# Antibody Fv design against elongation factor 1-beta

The target was elongation factor 1-beta from a Heimdallarchaeota archaeon.

Target sequence: MSNVLSILKVIPTSPEANREELLAKAKGELSEGLEIEILKYEEEPLFFGLVAMKLFVKTVDSDEGSEVLQTFEQRLIDVEEIDNCEVELQTIIDY

Starting Fv, numbered sequentially along each chain: VH: EVQLVQSGRGLVRPGGSLRLSCAASGFTFSDYAMSWVRQGPGMGLEWVSTIGSGGDYIYYVDSVKGRFTISRDNSKDTLFLHMTSLRAEDTAVYYCAKDPVPKGFEGAFDSWGQGTLVTVSS VL: DIVMTQSPSTLSASVGDRVTITCRASQSIGYALAWYQQKPGKAPKLLMYKASKLHTGVPSRFSGSGSGTEFTLTISSLQTDDFATYYCQKTSLGPLTFGPGTKVEIK

The two are predicted to dock like this:
């Protein structure tokens, strides 16, 4: 069974955004009902004092898994404190 | 209620200099990133430069680097563009514009000044 | 550097028509895309940001969609006030580059 690892680069609108709360929301309500798992979290400083939230997410390697990822991205961008969400990298994994 | 009022038109010879100003009111100026956007005669919009709310995080379109300097005076709620070594292709209406996110960055422009015509002509 | 393009460059339409304008980025910009309306002699007006979020006070006949490299602006039923030039703009960090514009004219 193949899975896809996606690195989502999530950028809050403000350096004062509560990234711990946003991460908890991503793991909870934003992933609710989706076959998705957040494997890892990293931060990357940007211009304007912004900090990117890098979410390493796993979905099934299928059309359904791609739709799950797209739904998750849309849920992220619908959060007012989130300015952007980009897929930085995707690769197939066996775990 | 948000207002951005710009300096009047400028006429300058090639190689000359000009300083544009943009006076802000109706919002807490020091909280917002500000930008300059220009539009040549019959042309589309071109982003020129952006400055962060505290006067940091400055950057420019490549064609103006080394010639234009963006600055702000938060005590007077005023944005500036100091232009030097002006060329014919710098002829444009220059707009100042405001980012919508206080103490942050969206990269969009929710309020615009009225525009300042700059003509670079021999 | 990311290049922004728009199609068509000019569009002729009648009141009541559904109008669709396309914007493309040369590399993925995620959802970091704004749309503007500009009428002759006036400053642009923000219509949309985050690809699909309607700016305050903009009529609901305007909608946006897309992500990554391809974006659309749709006017569901064109009104006389909508004849203008429309620009897309990359809003992600780095250059805040505009597309070349799409002029919407009366047929």
């Amino acid at each position: 069974m193949s899975n896809v690892l996606s690195i989502l680069k999530v950028i809050p609108t403000s350096p004062e955004a509560n990234r711990e709360e946003l991460l908890a929301k991503a793991k909870g309500e934003l992933s609710e009902g989706l076959e998705i798992e957040i494997l890892k979290y990293e931060e990357e400083p940007l211009f304007f004092g912004l900090v990117a939230m890098k979410l390493f997410v796993k979905t099934v390697d299928s059309d359904e898994g791609s739709e799950v990822l797209q739904t998750f991205e849309q849920r992220l961008i619908d959060v007012e404190e989130i300015d952007n969400c980009e897929v930085e990298l995707q690769t197939i994994i066996d775990y | 209620e948000v207002q951005l009022v710009q300096s009047g038109r400028g006429l300058v010879r090639p190689g000359g200099s000009l300083r544009l100003s943009c006076a802000a009111s109706g919002f807490t100026f020091s909280d917002y990133a500000m930008s300059w956007v220009r539009q040549g005669p019959g042309m589309g919009l071109e982003w020129v430069s952006t400055i962060g709310s505290g006067g940091d995080y400055i950057y420019y379109v490549d064609s103006v680097k080394g010639r234009f300097t963006i600055s702000r005076d938060n005590s007077k709620d005023t944005l500036f563009l100091h232009m030097t070594s002006l060329r014919a292709e710098d002829t444009a209406v220059y707009y100042c514009a405001k980012d919508p996110v206080p103490k942050g960055f969206e990269g969009a422009f929710d309020s615009w000044g009225q525009g300042t015509l700059v003509t670079v002509s021999s | 550097d990311i290049v922004m393009t728009q199609s068509p460059s000019t569009l002729s339409a009648s009141v009541g028509d559904r109008v669709t304008i396309t914007c493309r980025a040369s590399q993925s910009i995620g959802y970091a895309l704004a749309w503007y309306q500009q009428k002759p002699g006036k400053a642009p007006k923000l219509l949309m940001y985050k690809a699909s979020k309607l700016h305050t006070g903009v009529p609901s006949r305007f909608s946006g969609s897309g992500s990554g490299t391809e974006f659309t602006l749709t006017i569901s039923s064109l009104q006389t006030d909508d004849f203008a030039t429309y620009y897309c703009q990359k809003t992600s960090l780095g250059p805040l580059t505009f597309g070349p514009g799409t002029k919407v004219e009366i047929k």

All structures and binding changes reported here were predicted, not measured.

## Step 1: VH Glu106→Lys, VL Lys50→Val

Predicted affinity diminished versus the starting design, which remained the template, the best design so far. VH Lys106 replaced a like-charge pairing with a salt bridge to target Asp83. However, VL Val50 kept only the packing on target Ile77, losing lysine's contact with Asp83 and its hydrogen bonds to the Glu80 and Ile82 backbone. VL Lys53 also lost its salt bridge to target Asp78. The losses probably outweighed the new charge pair.

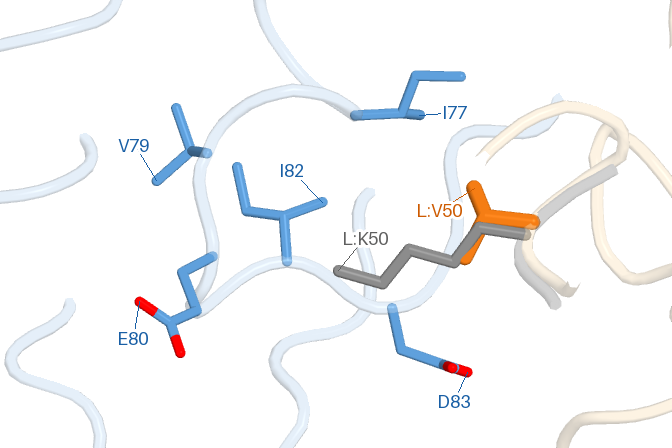
VL Lys50→Val, with the old side chain gray, the new one orange, and target residues including Ile77, Glu80, Ile82 and Asp83 blue. Only one of the repeated predictions is pictured each time, with dashes for its possible hydrogen bonds; the description keeps to bonds found in a majority of the models.

## Step 2: VH Lys103→Ile, VH Glu106→Met, VL Leu93→Val

This variant gave a predicted affinity gain and became the template. VH Ile103 kept the backbone hydrogen bond to target Ser14 and added packing against Glu16. VH Met106 removed a negative charge beside target Asp83, while the shorter VL Val93 drew back from target Leu46, Phe48 and Leu50. Reduced repulsion and new packing plausibly helped, though no change was tested alone.

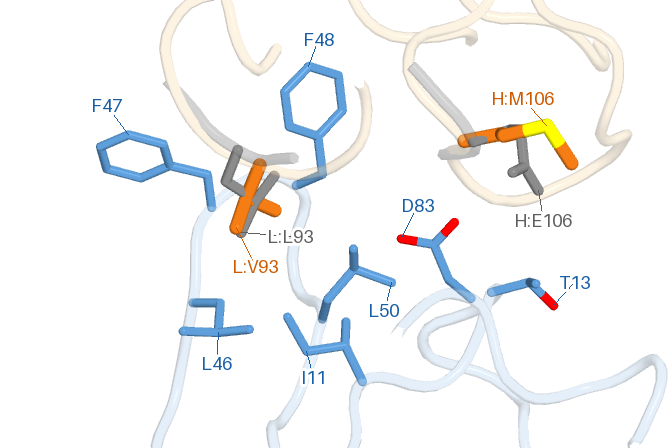
VL Leu93→Val and VH Glu106→Met, with target Leu46, Phe48, Leu50 and Asp83.

## Step 3: VH Tyr57→Leu, VL Ser28→Arg

Modelled affinity following these changes turned out about the same, and neither was carried forward. VH Leu57 still lay against target Phe48 but lacked tyrosine's hydrogen bond to the Gly49 backbone. VL Arg28 only grazed target Glu86 and Val87. That hydrogen bond therefore seemed dispensable when a sizeable hydrophobic side chain remained.

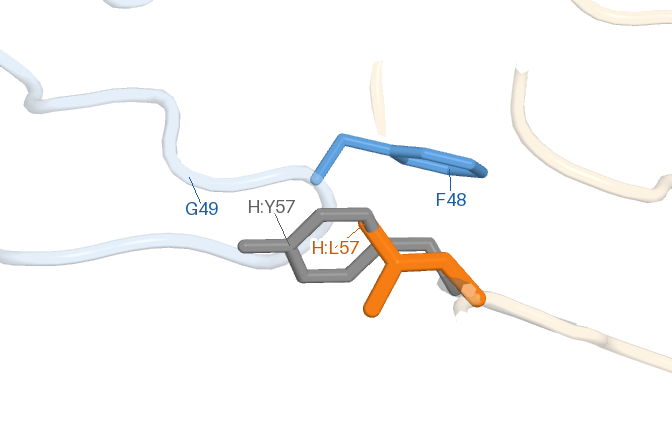
VH Tyr57→Leu, with target Phe48 and Gly49.

## Step 4: VH Tyr57→Asp, VL Tyr31→Val

Computed affinity diminished sharply versus the template. VL Val31 retained contact with target Ile77 and the backbone hydrogen bond to Asn84, but no longer reached Glu73. VH Asp57 bonded to the backbone of target Phe48 instead of Gly49. Both reduced coverage of the target helix and a charge placed against a hydrophobic ring could have been costly.

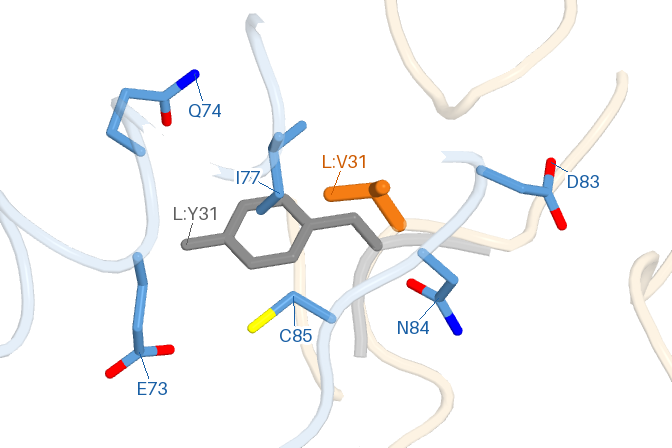
VL Tyr31→Val, with target Glu73, Ile77 and Asn84.

## Step 5: VL Tyr31→Arg, VL Lys53→Leu

The variant showed a large predicted affinity loss. In the template, VL Tyr31 rested on target Glu73 and Ile77, and VL Lys53 formed a salt bridge with target Asp78. The altered Fv could not be placed reliably, so its contacts were unknown. Removing an aromatic ring and a charge partner from the same helix was a plausible cause.

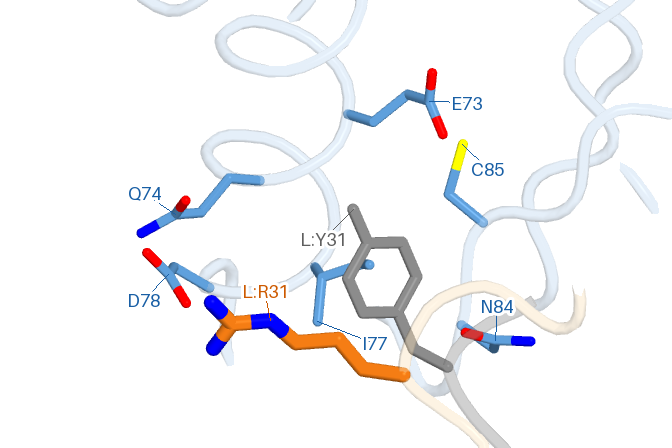
VL Tyr31→Arg, with target Glu73, Ile77, Asp78 and Asn84.

## Step 6: VH Ile103→Tyr, VH Gly104→Ser, VL Ser92→Thr

Predicted affinity following these changes turned out far lower. VH Tyr103 lost the packing on target Glu16. Yet VH Ser104 gained contact with target Thr13 and Ser14, including a hydrogen bond, and VL Thr92 kept the bond to target Asp83 while packing on it and Ile11. The contacts explained the drop poorly, although larger side chains may have strained the loops.

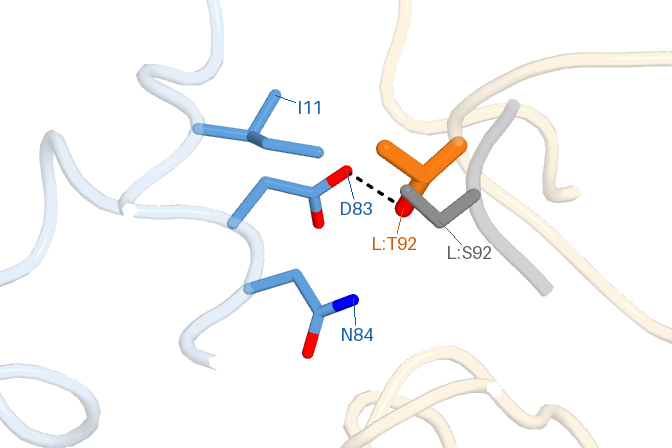
VL Ser92→Thr, with target Ile11, Asp83 and Asn84.

## Step 7: VL Gly30→Asp, VL Ser92→Gly

Expected affinity diminished relative to the template. VL Asp30 gained packing and a hydrogen bond to the target Val87 backbone, but brought its negative charge close to Glu86. VL Gly92 gave up the bond to target Asp83, and the backbones of VL Ile29 and Ala32 lost theirs to target Asn84. Repulsion and lost bonds probably outweighed the additions.

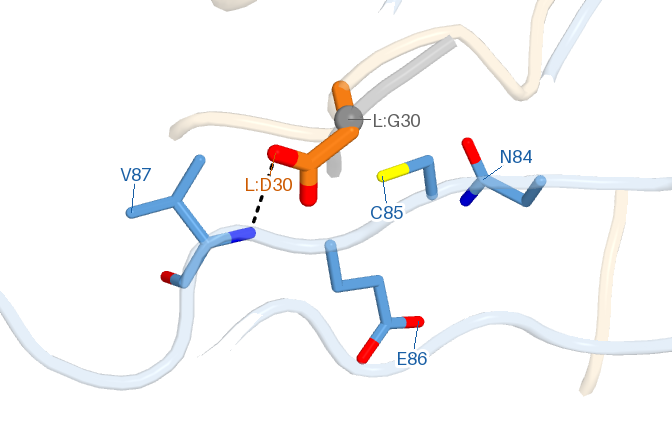
VL Gly30→Asp, with target Asn84, Cys85, Glu86 and Val87.

## Step 8: VH Ile103→Gly, VL Ala32→Ser

This pair produced a computed affinity loss. VH Gly103 preserved the backbone bond to target Ser14 but had no side chain to lay against Glu16. VL Ser32 bonded to target Asn84 through its side chain, where alanine had used its backbone. The result fitted a useful role for the isoleucine without isolating it.

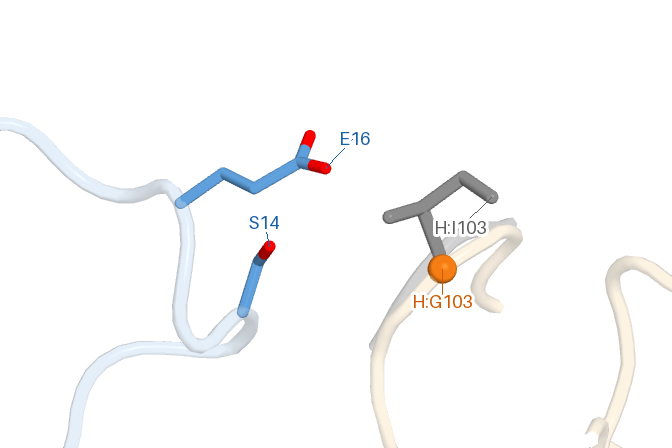
VH Ile103→Gly, with target Ser14 and Glu16.

## Step 9: VH Tyr57→Gly, VL Tyr31→Pro

Modelled affinity after these changes came out far lower. No dependable binding arrangement emerged. The changes removed the rings that had covered target Phe48 from VH and target Glu73 and Ile77 from VL. Proline, which restricts the backbone and lacks an amide hydrogen, may also have disturbed bonding to target Asn84.

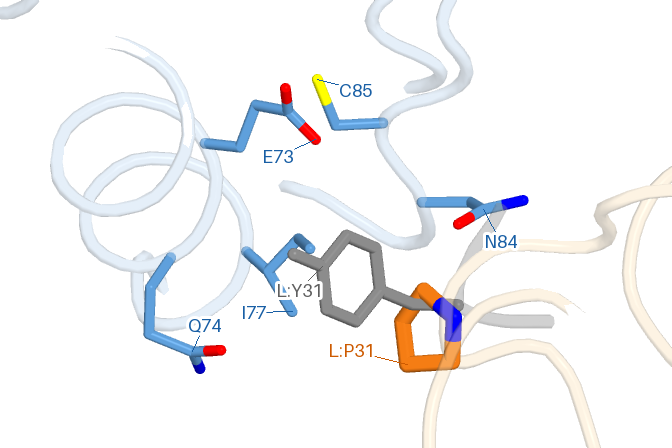
VL Tyr31→Pro, with target Glu73, Ile77 and Asn84.

## Step 10: VH Ile103→Leu, VH Gly104→Trp, VH Met106→Asn

Predicted affinity fell steeply against the template. VH Trp104 spread across target Thr13, Ser14, Pro15, Phe48 and Leu50, and VH Asn106 hydrogen-bonded to target Asp83. Meanwhile, VH Leu103 made no lasting contact, and VH Tyr59 and Phe105 both came off target Phe48. The bulky tryptophan seemed to gain its contacts by displacing established ones.

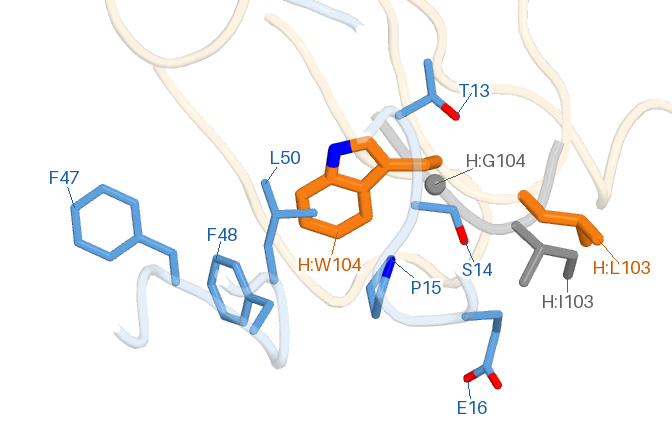
VH Gly104→Trp and Ile103→Leu, with target Thr13 through Glu16, Phe48 and Leu50.

## Step 11: VH Tyr57→Asp, VL Tyr31→Ile

The variant gave a large loss in modelled affinity. VH Asp57 set its charge against target Phe47 and Phe48. Like valine earlier, VL Ile31 touched target Ile77 but missed Glu73. VL Ala32 also lost its bond to target Asn84, and VL Lys50 its hold on target Ile77. A branched aliphatic side chain appeared a poor substitute for VL Tyr31, though VH Asp57 accompanied both of these tests.

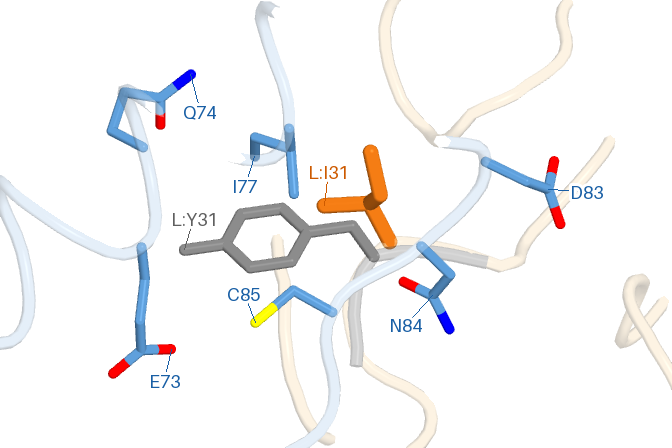
VL Tyr31→Ile, with target Glu73, Ile77 and Asn84.

## Step 12: VL Gly30→Asp, VL Tyr31→Ile

Computed affinity following this pair turned out far lower, and the complex was too uncertain to assign contacts. The changes removed the ring on target Glu73 and Ile77 and introduced an acid where glycine had skimmed Glu86. Because VH Tyr57 was intact, the result suggested that altering CDR-L1 alone could undermine the interface.

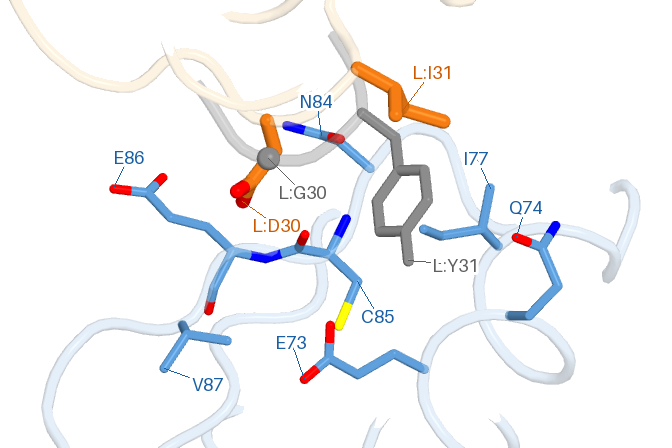
VL Tyr31→Ile and Gly30→Asp, with target Glu73, Ile77, Asn84 and Glu86.

## Step 13: VH Pro100→Ile, VH Pro102→Gly

Predicted affinity improved greatly over the template, and this variant replaced it. Neither position touched the target consistently before or after. Nearby, VH Met106 now packed against target Thr13 and Asp83, while elsewhere VL Lys53 lost its salt bridge to target Asp78. Removing the rigid prolines may have let CDR-H3 settle into a better fit, an indirect effect that could not be assigned to either change alone.

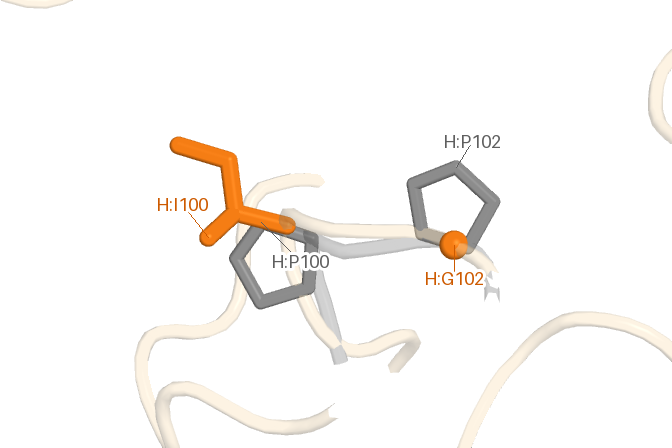
VH Pro100→Ile and Pro102→Gly, with no target residue near enough to be drawn.

## Step 14: VH Tyr57→Ala, VL Ser92→Tyr

The variant showed a large predicted affinity loss against the new template, and its position on the target was unresolved. VH Tyr57 had contacted target Phe48 and Gly49, and VL Ser92 had hydrogen-bonded to target Asp83. Alanine was possibly too small for the first site, and tyrosine too large for the second.

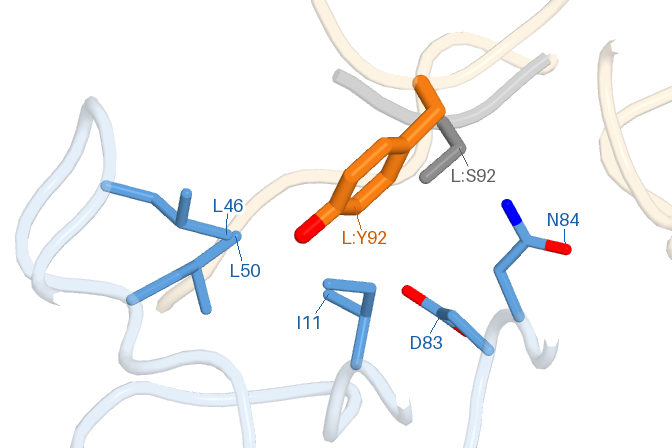
VL Ser92→Tyr, with target Ile11, Leu46, Leu50 and Asp83.

## Step 15: VH Ile100→Leu, VL Ser92→Asn

Expected affinity after these changes was far lower, so the template stood. VH Leu100 remained without stable target contact, and VL Asn92 kept the hydrogen bond to target Asp83. Packing was lost elsewhere: VH Met106 on target Thr13, VL Tyr31 on target Glu73, and VL Lys50 on target Ile77. Small differences in side-chain shape may have shifted the surrounding loops.

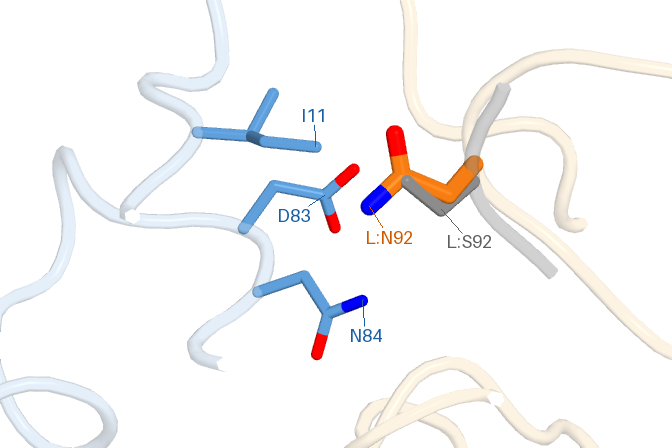
VL Ser92→Asn, with target Ile11, Asp83 and Asn84.

## Final design

The best design came from step 13, with a confidently modelled interface and far better predicted binding than the start. It carried VH Pro100→Ile, Pro102→Gly, Lys103→Ile and Glu106→Met, plus VL Leu93→Val.

Final sequence: VH: EVQLVQSGRGLVRPGGSLRLSCAASGFTFSDYAMSWVRQGPGMGLEWVSTIGSGGDYIYYVDSVKGRFTISRDNSKDTLFLHMTSLRAEDTAVYYCAKDIVGIGFMGAFDSWGQGTLVTVSS VL: DIVMTQSPSTLSASVGDRVTITCRASQSIGYALAWYQQKPGKAPKLLMYKASKLHTGVPSRFSGSGSGTEFTLTISSLQTDDFATYYCQKTSVGPLTFGPGTKVEIK

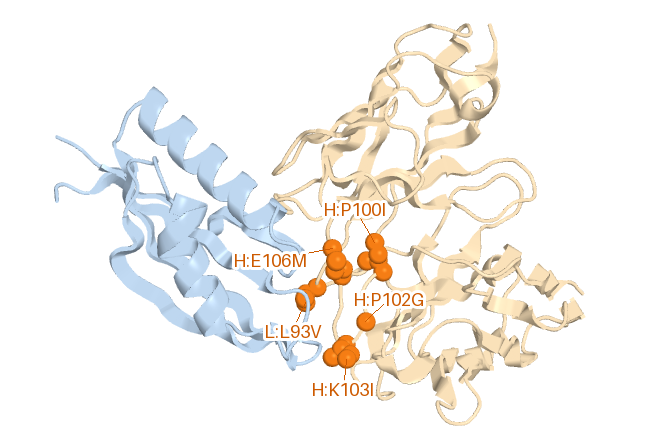
The whole final complex, with the target pale blue, the binder pale orange and side chains that differ from the start as orange spheres.

## What the predictions favored

Around target Phe47 and Phe48, the predictions favored aromatic packing from VH Tyr57, Tyr59 and Phe105, with leucine apparently tolerated at VH 57. Along the target's Thr13–Glu16 loop, they favored backbone hydrogen bonds from VH Ile103 and Phe105, with glycine between them and neutral VH Met106 reaching toward target Asp83. Isoleucine and glycine together were preferred over prolines at VH 100 and 102.

On the VL side, they favored aromatic Tyr31 against the target helix, Lys50 donating hydrogen bonds to the target backbone, small polar Ser92 at target Asp83, and a CDR-L1 backbone bonded to target Asn84.

Although every step combined changes, the predictions argued against replacing VL Tyr31, Lys50 or Ser92, enlarging VH Gly104, shrinking VH Tyr57 to alanine or glycine, and placing acidic side chains beside target Phe48, Asp83 or Glu86.